The starting design is a 75-residue minibinder that lays two strands and a helix against its target, a chemotaxis phosphatase CheX-like domain-containing protein from Burkholderiales. All structures here are predicted, and every verdict on binding is computed from them rather than measured.

Target sequence: MKIFSDAAMAFFSQTTGHKAAVRTAYLLEGAETVVWNDFQGRIELGGHYRGSVTFSAPRGLLTHLLLTMGESSYTDASHRDVVGEITNQMSGYARRHFGEAMDISPPRVITQGEGVAPPGFAAAPFVIPMLWDRYEAHLVVRMGKAGSA

Starting binder sequence: RRSLNISLPFAFLIRGRPIVFSVNISSEDDEDADEDDEFFKAAATLAVIVMARASGTISERRARRLLSKVRRLFQ

Backbone model:
């Protein structure tokens, strides 16, 4: 555990020194749309609050992950599998901690261009940069109150 | 006094190997901020907590404490 914390702090220190202006999560305004990366993993939240949480990663990040693991195949299926593993972990933990309060969907892997939030609630996307090595992934959150009938 | 300052490393186990991401969320309370802004900041904190627990980077006890802070923002 301490070893992982030290490694993460080293990466954090390097990136914050060069990206101090874009370290904080931000809202997209008005009719702005998210510019999605190549692969996405999404869980949907229902119940008292409605929304979605999407992990969005560029192809290069996923290829580099597979390379560091000794993989020799970098197909779209391999990339989607990695995103699926990440999203499964997100979904499983969310179910354990919010399952009585919120309805958590199974994880879904999505190809670029399919990330539009479902109609039925108005929620501006909240974008959180996530840094690994030289790559940047995003966590995109849309959350709103369930509509009243 | 709804100020959120979270700086955490997060690890996912992929094929038994930890992949660590660096995440920073810094949100200062703004007197002119809308309730929607506070809601979205709470949603971002929730997403970070979910990721941290999924990676095993923080304990369940620590995750419960952070979730309690988020819950207060909704109530």
């Amino acid at each position: 555990m301490k070893i992982f914390s030290d490694a993460a702090m080293a990466f954090f220190s390097q990136t914050t020194g060069h990206k101090a202006a874009v370290r904080t999560a931000y809202l997209l305004e008005g009719a702005e749309t998210v510019v999605w990366n190549d692969f996405q993993g999404r869980i949907e939240l229902g119940g008292h609050y409605r929304g979605s949480v999407t992990f969005s990663a560029p192809r290069g990040l996923l290829t580099h992950l597979l390379l560091t693991m000794g993989e020799s195949s970098y197909t779209d299926a391999s990339h989607r599998d990695v995103v699926g593993e990440i999203t499964n972990q997100m979904s499983g933990y969310a179910r354990r901690h919010f399952g009585e309060a919120m309805d958590i969907s199974p994880p879904r892997v999505i190809t670029q261009g399919e990330g539009v939030a479902p109609p039925g609630f108005a929620a501006a996307p909240f974008v959180i940069p996530m840094l690994w090595d030289r790559y940047e992934a995003h966590l995109v959150v849309r959350m709103g109150k369930a509509g009243s009938a | 006094r709804r100020s959120l300052n979270i700086s955490l490393p997060f690890a996912f186990l992929i094929r038994g190997r930890p992949i660590v991401f660096s995440v920073n969320i810094s949100s200062e309370d703004d007197e002119d901020a809308d309730e929607d802004d506070e809601f979205f900041k709470a949603a971002a904190t929730l997403a970070v907590i979910v990721m941290a627990r999924a990676s095993g980077t923080i304990s369940e006890r620590r995750a419960r404490r952070l979730l309690s802070k988020v819950r207060r923002l909704f109530q």

The binder's first strand sets F12 and I14 against a helical surface around target I86. Its second strand pairs with the backbone of target L131, and its helix reaches from target F126 and M143 across to Y93. Each variant below mutates the working design, meaning the best binder so far.

Problem: What happens to binding if we go with F21N?

Solution: It is predicted to get much weaker. On the binder's second strand, F21 nestles among target F55, M130, L131 and W132; with asparagine, the binder cannot be placed reliably. A small polar amide probably cannot fill this hydrophobic pocket. F21 stays.

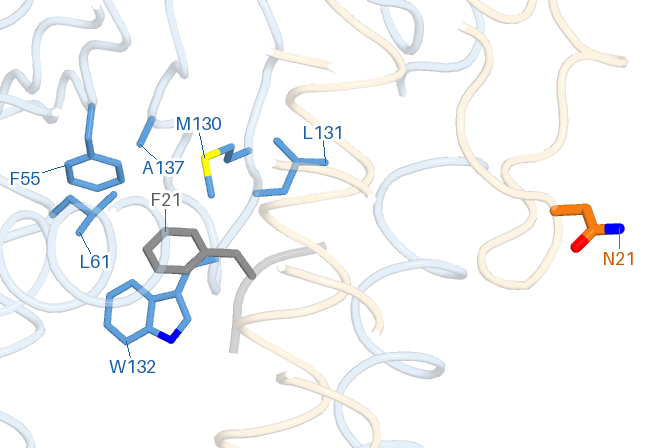
F21N overlaid on the earlier pose, with the old side chain gray, the new one orange, and target residues including F55, M130 and W132 blue. Throughout, dashed lines are the polar contacts of just the one model drawn; only those that persist from model to model count as bonds in the text.

Problem: Would F39L hurt how this binder sticks to the target?

Solution: No, the prediction shows no real effect. F39, on the binder's helix, rests against target Y49, whereas leucine finds no lasting partner and the binder shifts. That aromatic contact seems dispensable at this stage. The working design is unchanged.

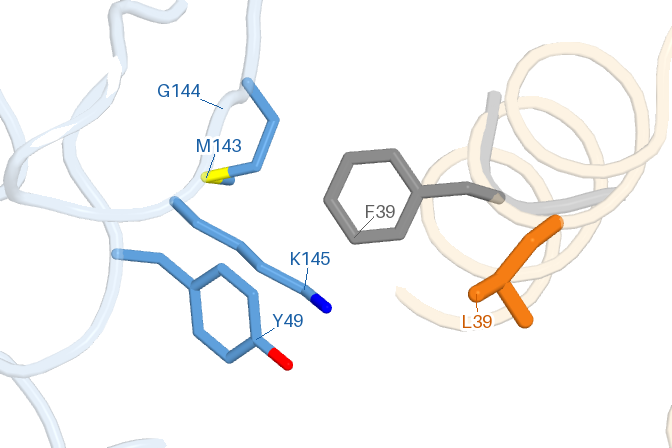
F39L beside target Y49, M143, G144 and K145.

Problem: Put plainly, does L13P help or harm binding?

Solution: It harms predicted binding. The backbone of binder L13, in the first strand, hydrogen-bonds to target Q89, and the proline variant has no dependable placement. Proline lacks a backbone NH and restricts the chain's shape, either of which could disrupt this strand. L13 is retained.

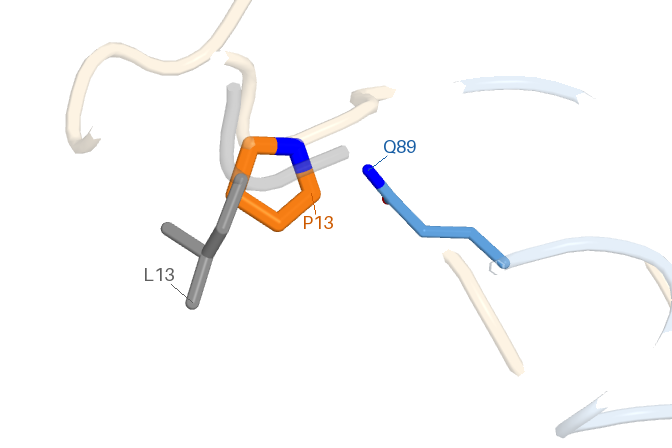
L13P beside target Q89.

Problem: Would F10V tighten or loosen the grip on the target?

Solution: It is predicted to tighten it. Neither residue at this first-strand position touches the target consistently in this comparison, so direct contacts do not explain the gain. The binder does settle differently, perhaps because valine is smaller and well suited to strands. F10V enters the working design.

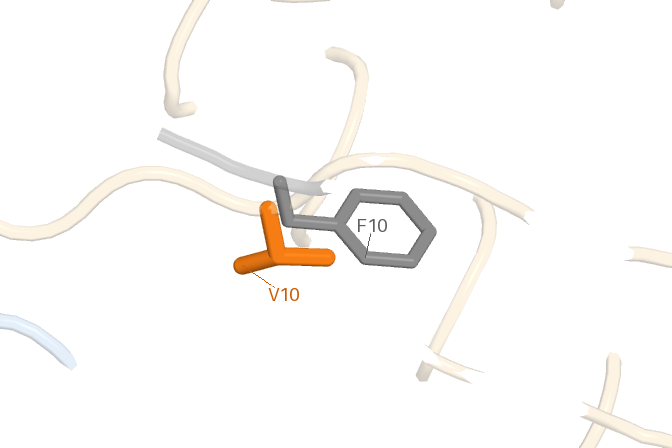
F10V with the old binder overlaid on the new pose and no target residue near enough to draw.

Problem: Is F40T an upgrade?

Solution: Yes, a predicted upgrade. F40, on the binder's helix, leans on target F126. Threonine instead meets target V141 and R142 and hydrogen-bonds to the backbone of target M143. Binder F39 and A43 also gain contact with M143, and binder I25 with target I128. A small side chain bearing a hydroxyl may let the helix sit closer to this target strand. F40T is carried forward.

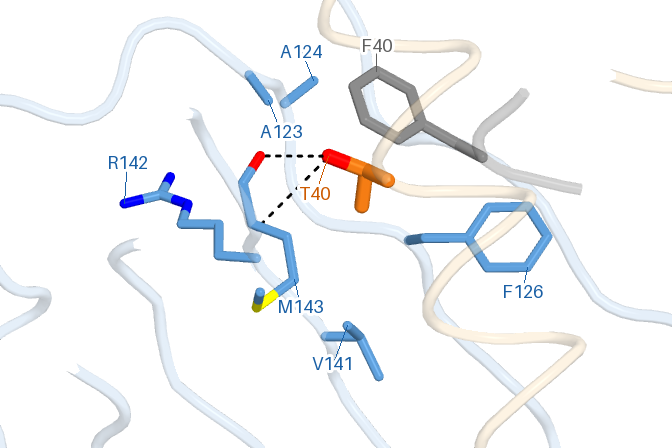
F40T among target F126, V141, R142 and M143.

Problem: What happens to binding with I19L?

Solution: Nothing really; predicted binding is roughly unchanged. Second-strand I19 touches target L65, M69 and W132. Leucine lets go of M69, while binder I14 picks up target L65 and E85, possibly compensating. The working design keeps I19.

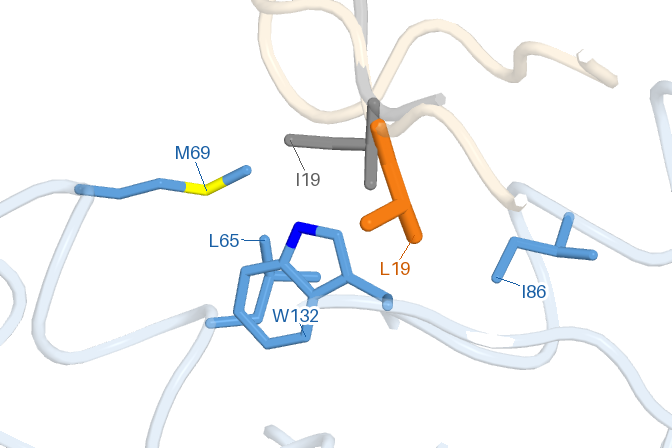
I19L among target L65, M69, I86 and W132.

Problem: Would S27I hurt the binder's hold?

Solution: No, it is actually predicted to help. Serine at this second-strand position has no consistent partner, while isoleucine reaches target F126. Covering that ring with a hydrophobic side chain plausibly outweighs the contact lost between binder A43 and target M143. S27I joins the working design.

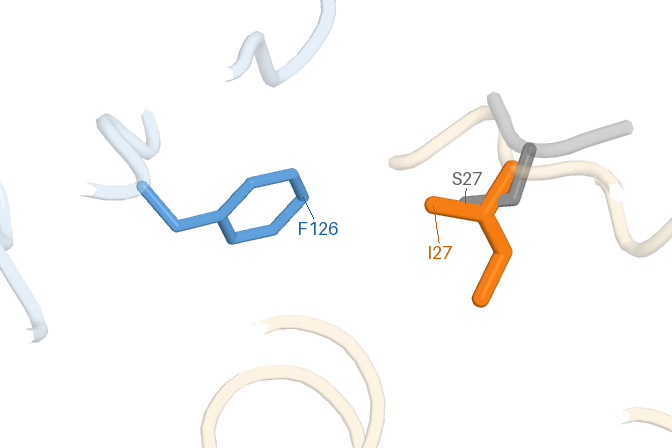
S27I beside target F126.

Problem: Does V20A+F21R+V48R help or harm binding?

Solution: It harms it severely in the prediction. Beforehand, binder V20 grazes target L131 and W132, binder F21 fills its hydrophobic pocket, and V48 on the binder's helix meets target I128. Afterward, no reliable arrangement emerges. Putting charged arginines against nonpolar surfaces is a likely cause, though no single mutation can be assigned the blame. None is kept.

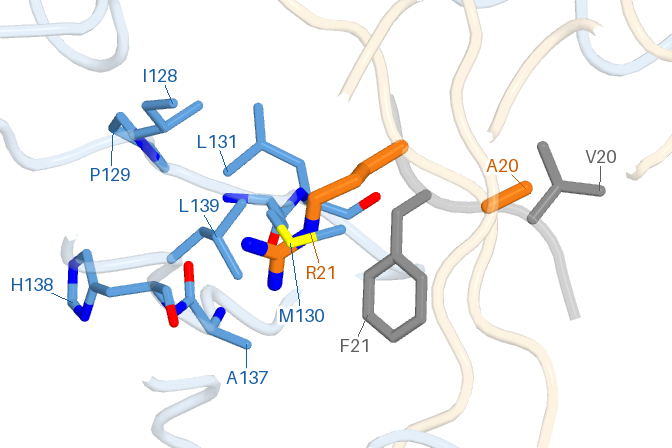
F21R and V20A overlaid on the earlier pose, near target I128, M130 and L131.

Problem: Would I25E tighten or loosen the grip?

Solution: It loosens the modelled grip. Both side chains at this second-strand position lie against target A25 and I128, but glutamate brings a charge to nonpolar partners, which is probably costly. Binder D36 also loses target A123, and binder D37 loses its hydrogen bond to the backbone of target A124. I25 stays.

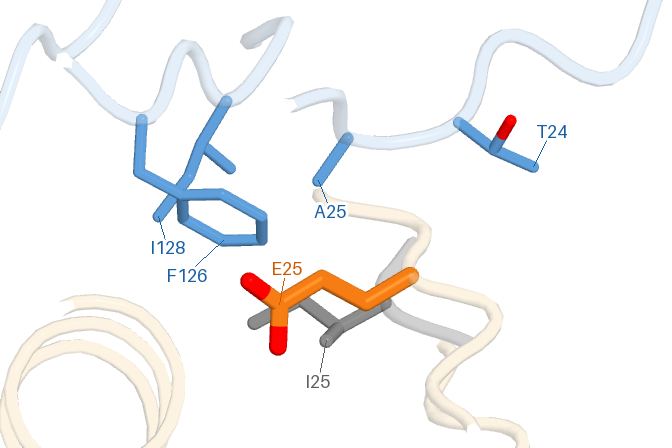
I25E near target T24, A25, F126 and I128.

Problem: Is S7R an upgrade?

Solution: No, it is predicted to be more of a sidegrade. First-strand S7 makes no regular contact, and arginine only brushes target V22. Binder A11 and P18 gain contact with target F4, and binder N24 adds a backbone hydrogen bond to target T24, without evident benefit. S7R is set aside.

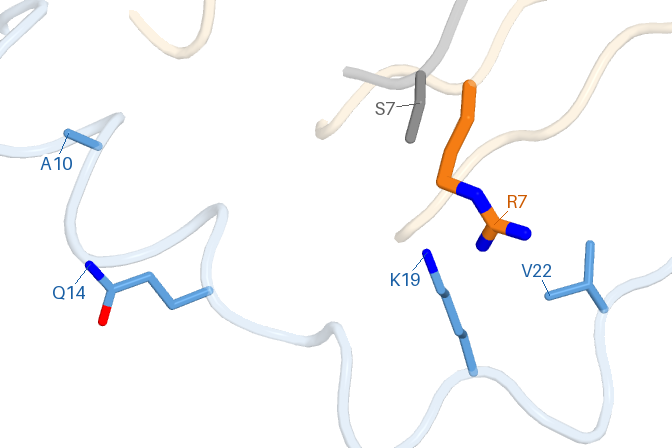
S7R near target A10, Q14, K19 and V22.

Problem: What happens to binding if we choose V50I?

Solution: Computed binding stays about the same. V50, on the binder's helix, touches target H97, and the larger isoleucine extends to target F98 as well. Either branched hydrophobic residue appears adequate here. V50 remains.

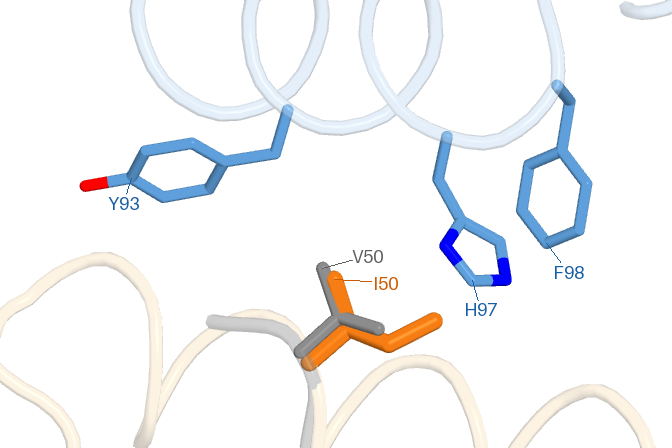
V50I beside target Y93, H97 and F98.

Problem: Would F21K hurt how the binder sticks?

Solution: Yes, it is predicted to hurt badly. Of target F55, M130, L131 and W132, lysine retains only W132. The backbone hydrogen bond between binder S22 and target L131 disappears, as does the packing of binder F12 against target M90 and binder I25 against target I128. Together with F21N, this suggests that the nonpolar ring anchors the surrounding interface. F21 is retained.

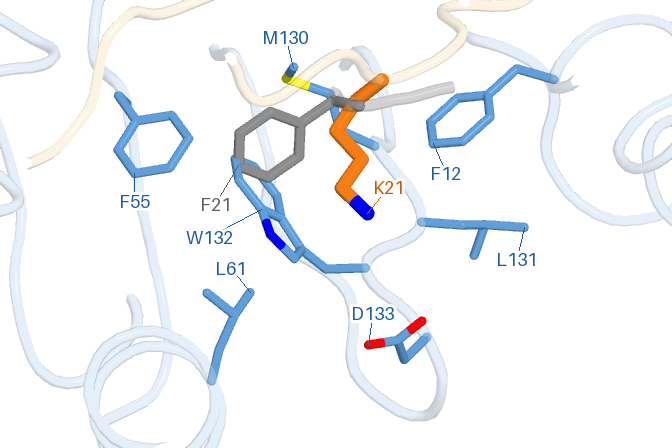
F21K among target F55, M130, L131 and W132.

Problem: In plain terms, does V20P+S22F+F39M help or harm?

Solution: It helps predicted binding. Binder P20 skims target L131 and W132, as valine does. Binder F22 preserves serine's backbone bond to target L131 and adds packing against target F12 and H18. Binder M39 keeps phenylalanine's partners, target Y49 and M143, and also reaches G144 and K145. Neighbors adjust too: binder F21, for example, trades target L131 for L61. Broader packing may explain the gain, but the individual contributions cannot be separated. All three mutations enter the working design.

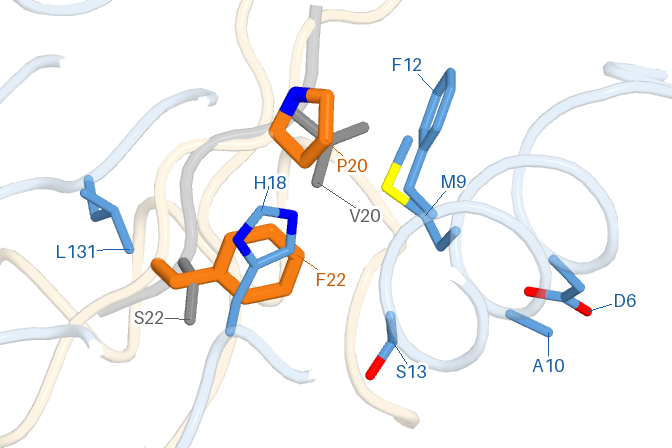
S22F and V20P near target M9, F12, H18 and L131.

Problem: Would L13R tighten or loosen the grip?

Solution: Neither, according to the prediction. Arginine keeps leucine's backbone hydrogen bond to target Q89, though binder F22 slips off target H18. Set beside L13P, this suggests that the backbone matters more here than the side chain. L13 stays.

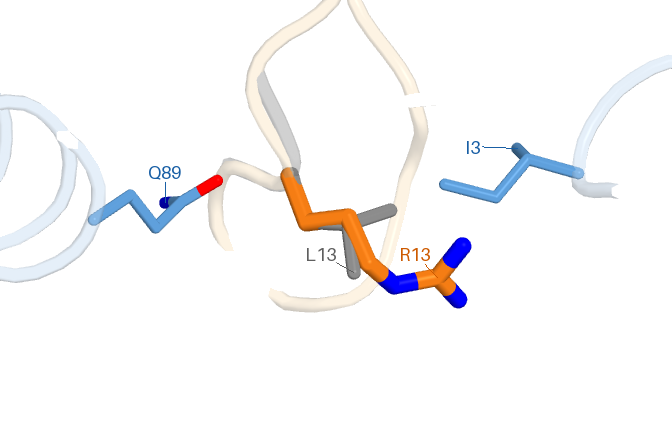
L13R near target I3 and Q89.

Problem: Is R15Y an upgrade?

Solution: No, a predicted sidegrade. In the binder's loop, R15 touches target M69, forms salt bridges with target E71 and E85, and makes a backbone hydrogen bond to E85. Tyrosine instead packs against those residues and target L66, which may offset the lost polar interactions. The working design keeps R15.

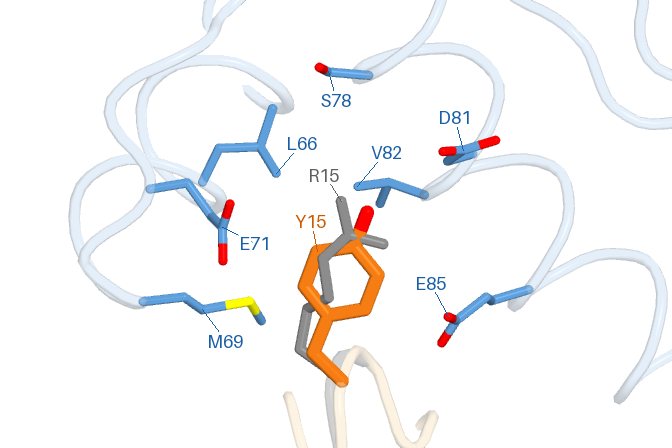
R15Y among target L66, M69, E71 and E85.

Problem: What happens to binding with S26E?

Solution: Little change is expected. Second-strand S26 just grazes target T24, while glutamate lies more fully against it. Binder N24 gives up target V22 and hydrogen-bonds to T24 instead, so gains and losses may cancel. S26E is not adopted.

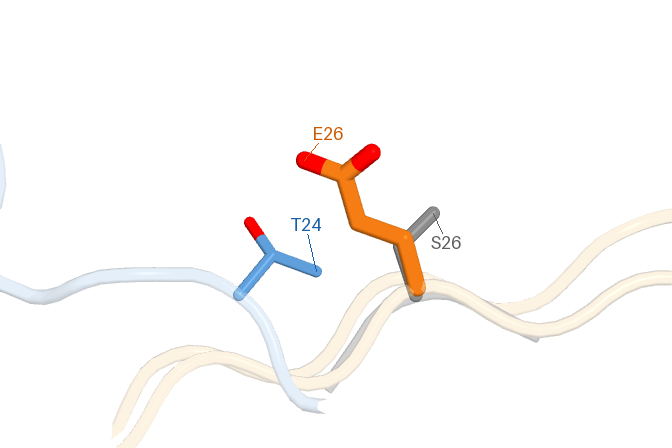
S26E beside target T24.

Problem: Would D37E hurt the binder's hold on the target?

Solution: No, no real effect is predicted. Either acid at this helix position rests on target L27, close to the like charge of target E29. The longer glutamate loses the hydrogen bond to the backbone of target A124, apparently at little net cost as other contacts rearrange. D37 remains.

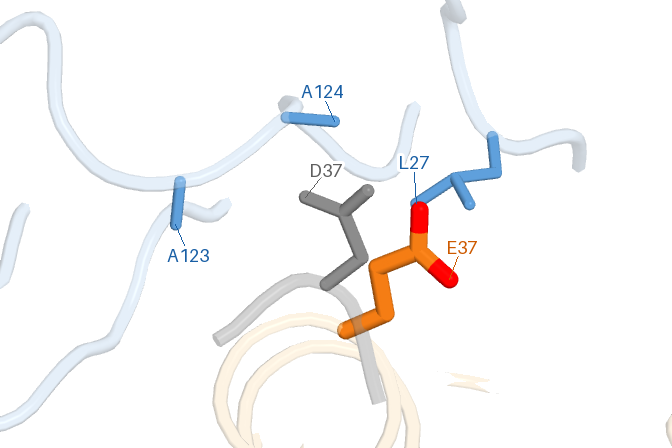
D37E near target L27, A123 and A124.

The best design overall carries F10V+V20P+S22F+S27I+F39M+F40T and is predicted to bind far better than the start, with a confidently modelled interface.

Final binder sequence: RRSLNISLPVAFLIRGRPIPFFVNISIEDDEDADEDDEMTKAAATLAVIVMARASGTISERRARRLLSKVRRLFQ

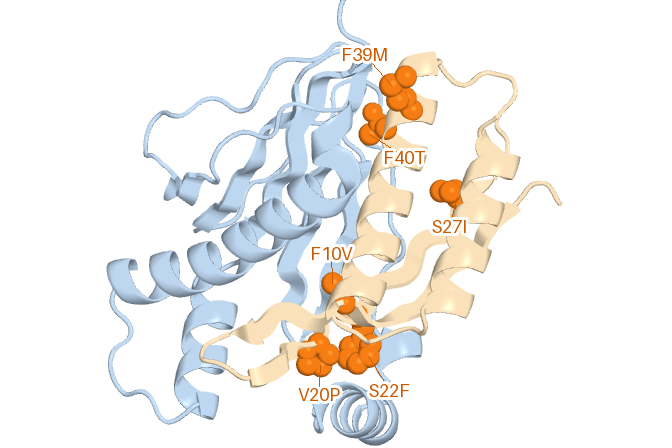
The whole final complex, with the target pale blue, the binder pale orange, and side chains that differ from the start as orange spheres.

For this target, the predictions favor a hydrophobic strand surface supported by backbone hydrogen bonds at binder positions 13 and 22. The clearest preference is for phenylalanine at binder position 21, in the pocket lined by target F55, M130 and W132. Binder F12, I14 and I19 cover the adjoining target helices, with leucine also acceptable at 19, and binder I25 supplies a nonpolar partner for target I128.

Elsewhere on the binder, they favor valine over phenylalanine at 10, a small hydrogen-bonding threonine at 40, and isoleucine over serine at 27, although its contact with target F126 does not persist in the final model. P20, F22 and M39 are favored as a set, while positions 7, 15, 26, 37 and 50 tolerate the substitutions tried. The predictions argue against polar or charged residues at 21, a negative charge at 25, and proline at 13.